# A nanobody against a Rhodospirillales chorismate mutase

The starting design is a nanobody (VHH) that sits on a mostly helical face of chorismate mutase from Rhodospirillales. The target sequence may cover just one domain of the protein. All structures here are modelled, so read every effect on binding as a prediction, not a measurement.

Target: MKLLQAHRRRIDELDDRIVRLFAERYGIIEEVAVIKAEHGIPSVLADRVTEVIERNAKYAEELGLDPDLVRRIYTLMVDEACAMEDRLMKKPA

Starting design: QVQLQESGGGLVQPGGSLRLSCAASGTEAFIAIVGWYRQAPGKERELVASISSRGSGGYAESVEGRFTISRDNVKNTLYLQMNSLKPEDTAMYYCRDYLTNSWGQGTQVTVSS

Backbone model:
């Protein structure tokens, strides 16, 4: 199927950028966790979980994407972020 | 399809304790972060606590130190242990599965002097 090769290369290039952005996002989460631990700020605030998920689901709808798809993606990403912050903030010296 | 059923609500005196349960059924139930919300009469529904799939919990400031969220991923059950209950904790309590955007029908908690 040579017809699809150019489209597949375009998709692969986008997927590379998407995965890099995920890594950058989790890098920021790690930085936030360190700051919270240094200043005695509680870990991830539950109210932010809902805000992040629903904001991005709404943005997805504006872009013509299925908001439920994006909600599911961000729910999984937030779930991992919460676990990461908890681990980093409870780390012994 | 995910179905959520809360239980364990009731009438309790101030300072008392209750343990809420939320049983989930369905193929995608309780895979990721889940939480408890509550709605008092005349107020908006508010987040009480949430817990990640790996057990990381977060709490609203009004309940921190008094409530404990936990989950059993084998039984697909979410819990809320509520201690030192106050009249302002009176509300309908709802379980939410964020991944499927599913809600239960709620269980009533009434704290009366």
């Amino acid at each position: 199927m040579k017809l699809l090769q150019a489209h597949r290369r375009r998709i692969d290039e986008l997927d590379d950028r998407i995965v890099r952005l995920f890594a950058e996002r989790y890098g920021i989460i790690e930085e936030v966790a360190v700051i919270k631990a240094e200043h005695g700020i509680p870990s991830v605030l539950a109210d932010r979980v809902t805000e992040v998920i629903e904001r991005n689901a709404k943005y997805a709808e504006e872009l013509g994407l299925d908001p439920d798809l994006v909600r599911r993606i961000y729910t999984l990403m937030v779930d991992e972020a919460c676990a990461m912050e908890d681990r980093l903030m409870k780390k012994p010296a | 399809q995910v179905q959520l059923q809360e239980s364990g609500g009731g009438l309790v005196q101030p300072g008392g304790s209750l343990r809420l349960s939320c049983a989930a059924s369905g193929t995608e139930a309780f895979i990721a972060i889940v939480g408890w919300y509550r709605q008092a009469p005349g107020k908006e529904r508010e987040l009480v606590a949430s817990i990640s799939s790996r057990g990381s919990g977060g709490y609203a400031e009004s309940v921190e130190g008094r409530f404990t969220i936990s989950r059993d991923n084998v039984k697909n059950t979410l819990y809320l242990q509520m201690n030192s209950l106050k009249p302002e904790d009176t509300a309908m309590y709802y379980c939410r599965d964020y991944l499927t955007n599913s809600w239960g029908q709620g269980t009533q908690v009434t704290v009366s002097s």

Residues are numbered sequentially along each chain, not by an antibody scheme. The binder's A32, I33 and S53 gather around target D79. Nearby in CDR2, R54 forms a salt bridge with target E80, and S56 rests on target C82 and D86. CDR3 spans two helices, with Y98 on target V49, T50 and I53, and L99 on target R72, T75 and L76. Binder E28 and R96 pair with target R72 and E54, respectively, while framework residues Y37 and L47 reach target T50 and A46.

Each mutant is built on the best design so far and compared with it.

## The CDR2 tip and CDR3

The first mutant is S56N, at the CDR2 serine that lies against target C82 and D86. It leaves the predicted hold on the target about as it was, and S56 stays. The asparagine hydrogen-bonds to D86 and rests against it, but gives up C82. One small polar side chain appears to serve as well as the other.

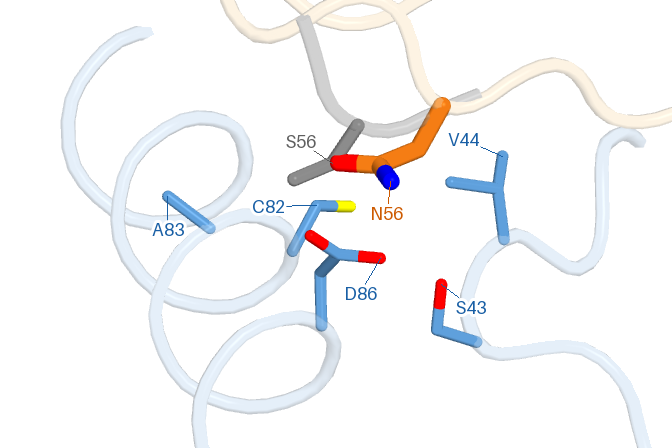
S56N near target C82, A83 and D86, with the old side chain in gray, the new one in orange and target residues in blue. Here and below, any dashes link polar atoms that lie close in one sampled model; some don't hold up in repeat predictions, and the text doesn't count them.

R96L replaces a CDR3 arginine that forms a salt bridge with target E54 but also lies near the like-charged target R71. With it applied, binding is presumably maintained, and the change is not kept. The leucine makes no lasting contact with the target. Losing the attraction to E54 may be offset by losing the repulsion from R71.

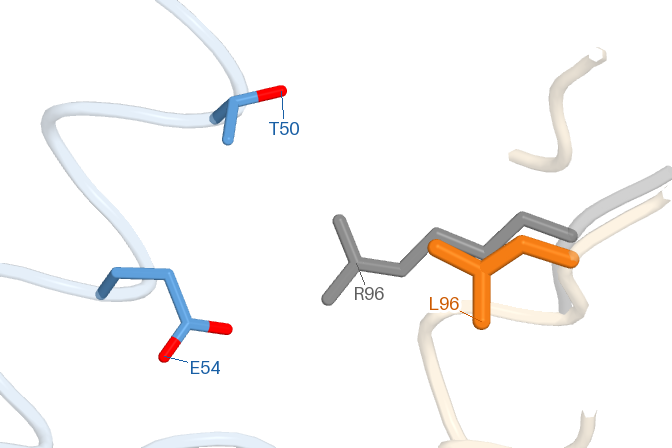
R96L beside target T50 and E54.

Y98R changes the tyrosine that packs against target V49 and I53 and hydrogen-bonds to target T50. Predicted binding weakens, so Y98 remains. The mutant cannot be placed on the target with confidence, leaving its contacts unknown. A flexible, charged side chain is probably a poor substitute for a ring on this largely nonpolar patch.

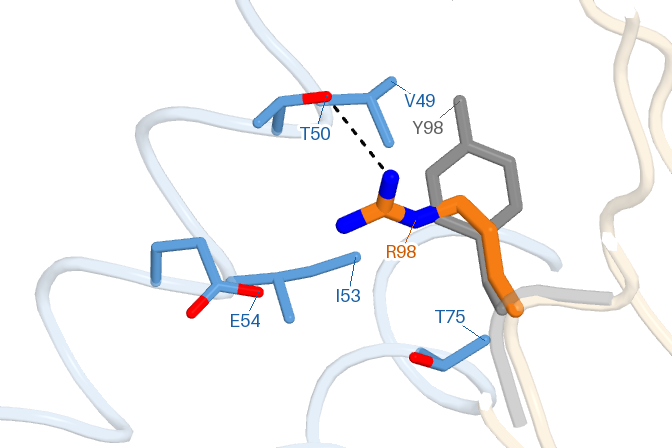
Y98R with target V49, T50, I53, E54 and T75.

## CDR1 and the helix bearing target D79

A32S adds a hydroxyl to the alanine that rests against target D79. The modelled association seems to improve, and this becomes the best design so far. S32 hydrogen-bonds to D79, plausibly giving the carboxylate a partner for very little extra bulk. The neighbours adjust too. Binder I33 loses its backbone hydrogen bond to D79 but gains packing on target T75 and V78, and binder Y98 now packs against target T50.

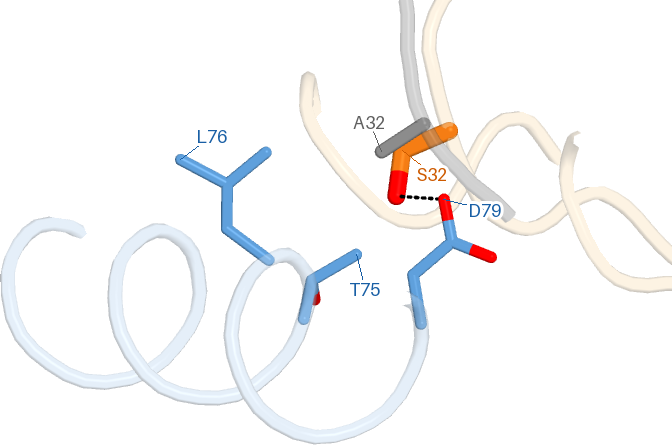
A32S next to target T75, L76 and D79.

S32R puts an arginine in place of that serine and its hydrogen bond to target D79. Affinity will probably decrease sharply, and S32 is retained. No reliable pose emerges. Although arginine complements aspartate in charge, a site that accepts alanine and serine likely has no room for so long a side chain.

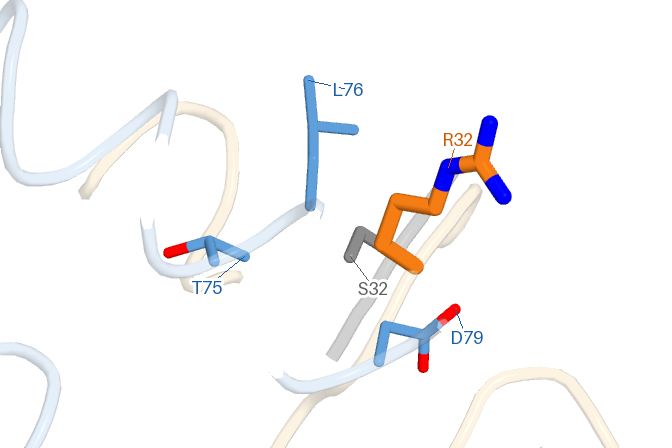
S32R next to target T75, L76 and D79.

I33P changes the isoleucine that nestles among target V49, T75, V78 and D79. It leaves the predicted hold far looser and is discarded. The model finds no convincing placement for this mutant. Proline lacks the reach of isoleucine, has no backbone NH and restricts the shape of the loop, any of which could disturb a contact that bridges two target helices.

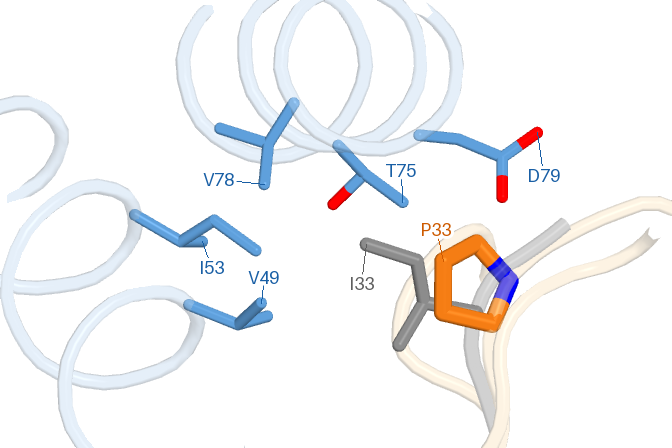
I33P among target V49, I53, T75, V78 and D79.

## CDR3 near target R72, and the length of CDR2

L99Y swaps the CDR3 leucine lying on target R72, T75 and L76 for an aromatic residue. With it applied, binding is presumably enhanced, and it joins A32S in the best design so far. Y99 packs against R72 and L76 but no longer against T75, and binder E28 loses its salt bridge to R72. The broad ring may suit the long arginine side chain and the neighbouring leucine well enough to outweigh those losses.

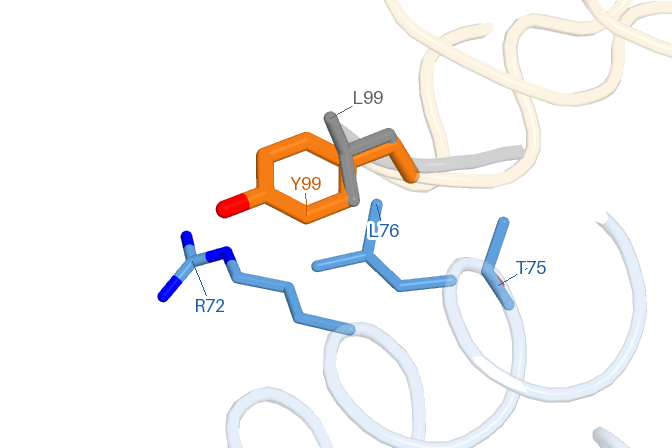
L99Y against target R72, T75 and L76.

Y59L alters a CDR2 tyrosine that only grazes target A46. Predicted binding holds steady, and Y59 is left in place. The leucine is just as marginal a neighbour of A46, which suggests that the tyrosine ring adds little directly to the interface.

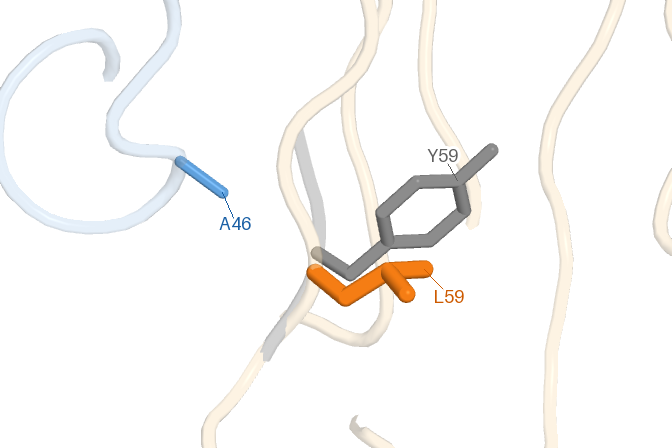
Y59L near target A46.

G57R places a long, charged side chain on a glycine that scarcely reaches target V44. The modelled association seems to hold, and the change is not adopted. The arginine merely brushes target S43 and L45. The position seems to have room at the rim of the interface but no partner for a charge.

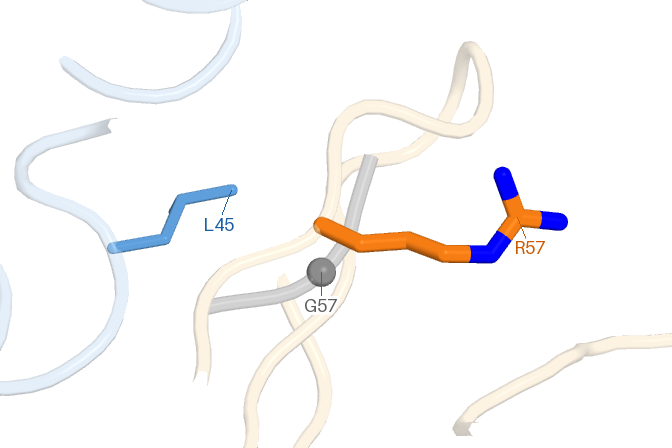
G57R near target L45.

I33V+S52L shortens the isoleucine that contacts target V49, T75, V78 and D79, and enlarges a serine that lightly touches target D79 and C82. Affinity will probably fall a long way, and neither change is kept. V33 still meets T75 and D79 but loses V49 and V78, while L52 packs against target V44, D79 and C82. The lost nonpolar packing at position 33 is a plausible cause, but a poor fit of the leucine is also possible, since neither change is tested alone.

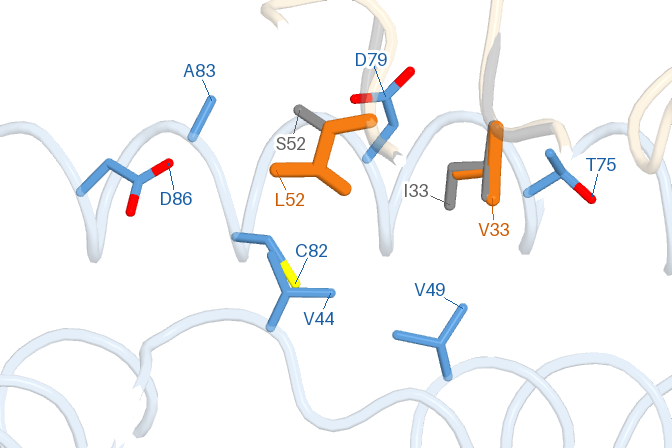
I33V+S52L with target V44, V49, T75, D79, C82, A83 and D86.

G57V tries a branched, nonpolar residue at the glycine that skims target V44. It leaves the predicted hold much as it was, so G57 stays. Like the arginine, the valine makes only glancing contact with target S43 and L45. This position appears too peripheral for either chemistry to matter.

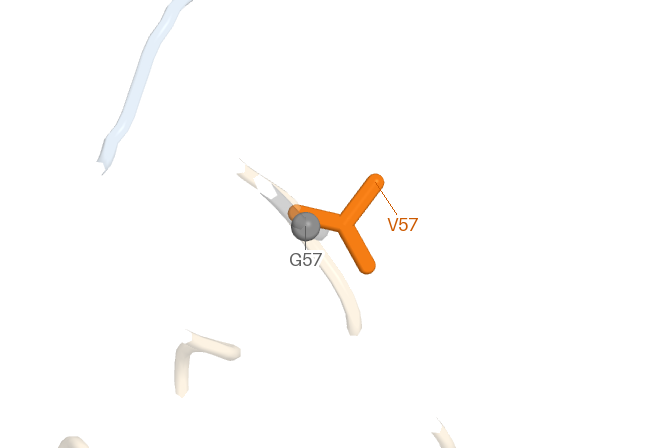
G57V, with no target residue close enough to be drawn.

S56G removes the side chain of a serine that, in the best design so far, hydrogen-bonds to target D86. With it applied, binding is presumably reduced, and the serine is kept. The glycine is left with faint contacts to target V44 and D86. Serine and asparagine can both donate a hydrogen bond to D86, so that bond may be what is missed, though glycine could also loosen the loop.

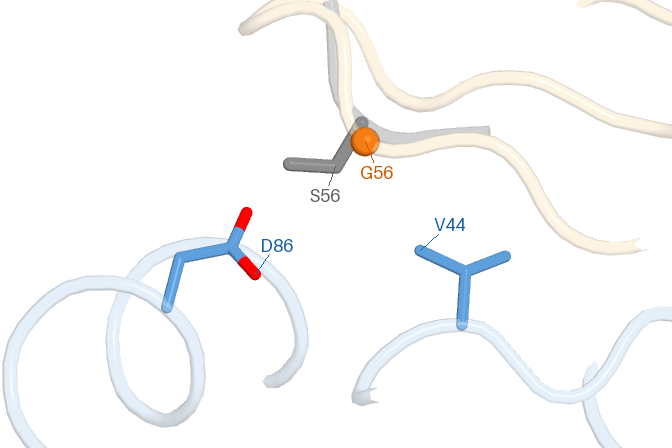
S56G near target V44 and D86.

## Around target D79 and toward target A46

S32N+Y99N replaces both the serine bonded to target D79 and the tyrosine resting on target R72 and L76. Predicted binding weakens greatly, and the mutant is set aside. Its pose is too uncertain to yield contacts. Asparagine may be too bulky at position 32, or too small and polar at position 99, but the effects cannot be separated.

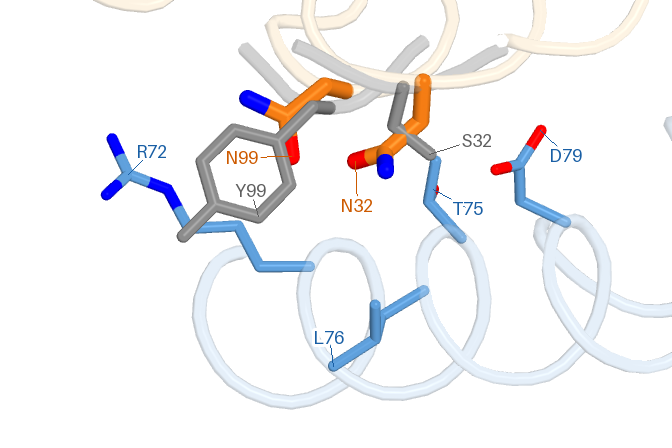
S32N+Y99N with target R72, T75, L76 and D79.

S52I changes only the serine that sits at the edge of contact with target D79 and C82. The modelled association seems to improve, and S52I is carried forward with A32S and L99Y. The isoleucine packs against target D79, C82 and A83, apparently filling space that serine leaves open along the helix. The earlier leucine reaches target V44 instead of A83, but it comes paired with I33V, so it remains unclear whether isoleucine's particular shape is needed.

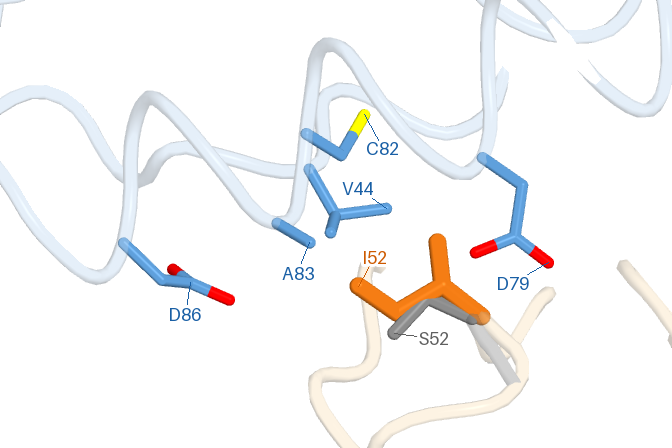
S52I against target V44, D79, C82, A83 and D86.

G58L adds bulk to a glycine with only slight contact to target V44 and A46. Affinity will probably decrease, and G58 is retained. The leucine does pack against A46, but binder I33 loses target V49 and binder I52 loses target D79. The new side chain may act as a wedge, gaining a contact at the edge while easing more central residues off the target.

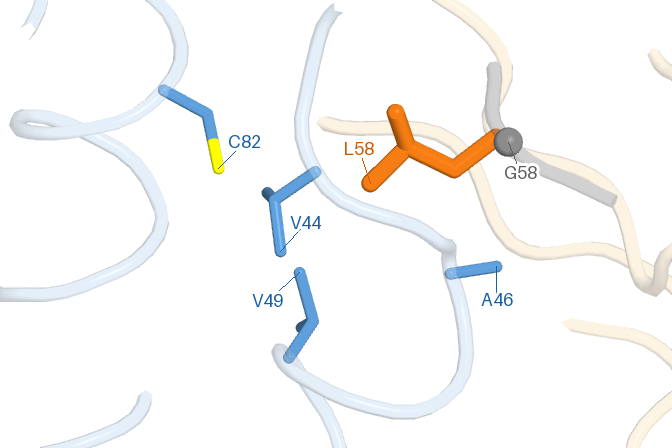
G58L with target V44, A46, V49 and C82.

S50A+Y59H changes a serine that barely reaches target V44 and A46, along with the tyrosine that grazes A46. The pair leaves the predicted hold tighter, and both changes are kept. A50 packs against A46, while H59 remains as marginal as the tyrosine. A small nonpolar side chain may suit the target alanine better than a hydroxyl does, but neither change is tested alone, so the gain belongs to the pair.

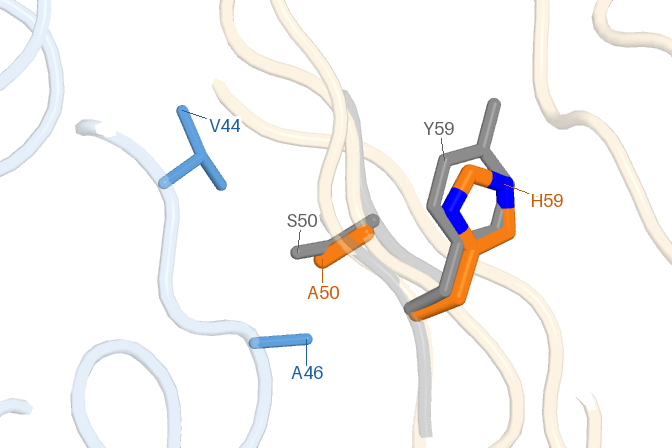
S50A+Y59H near target V44 and A46.

## The resulting design

The best design overall is A32S+S50A+S52I+Y59H+L99Y. It is predicted to bind far better than the starting design, and its interface is modelled with confidence.

Final design: QVQLQESGGGLVQPGGSLRLSCAASGTEAFISIVGWYRQAPGKERELVAAIISRGSGGHAESVEGRFTISRDNVKNTLYLQMNSLKPEDTAMYYCRDYYTNSWGQGTQVTVSS

In this model, binder S32 hydrogen-bonds to both target D79 and the backbone of target T75, and binder I33 again has its backbone hydrogen bond to D79.

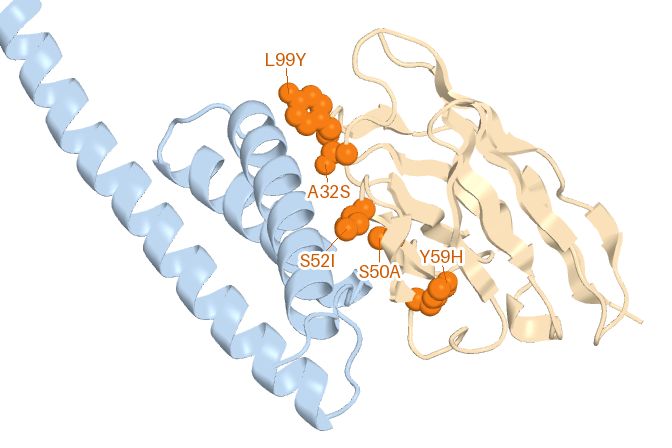
The whole final complex, with the target in pale blue, the binder in pale orange and the side chains that differ from the start as orange spheres.

## What the target wants from a binder

The predictions favor a close, partly polar fit around target D79, with hydrogen bonds from binder S32, S53 and the I33 backbone. Position 32 does best with a small donor. Nonpolar packing surrounds this centre, with isoleucine favored at binder position 33 against target V49, T75 and V78, and at position 52 against target C82 and A83.

In CDR3, the predictions favor tyrosine at position 98, on target T50 and I53, and at position 99, on target R72 and L76. Binder position 56 is best given a small polar partner for target D86, either serine or asparagine. Near target A46, they favor glycine at binder position 58 and the combination of A50 with H59. Binder positions 57, 59 and 96 tolerate the substitutions tried, and the R54 salt bridge to target E80 is present at both start and finish but is untested.

The models argue against arginine at binder positions 32 and 98, proline at 33, glycine at 56 and leucine at 58, as well as the pairs I33V+S52L and S32N+Y99N. Overall, they favor side chains that fit the available space, and an added charge or contact is not expected to help if it disturbs the packing around target D79.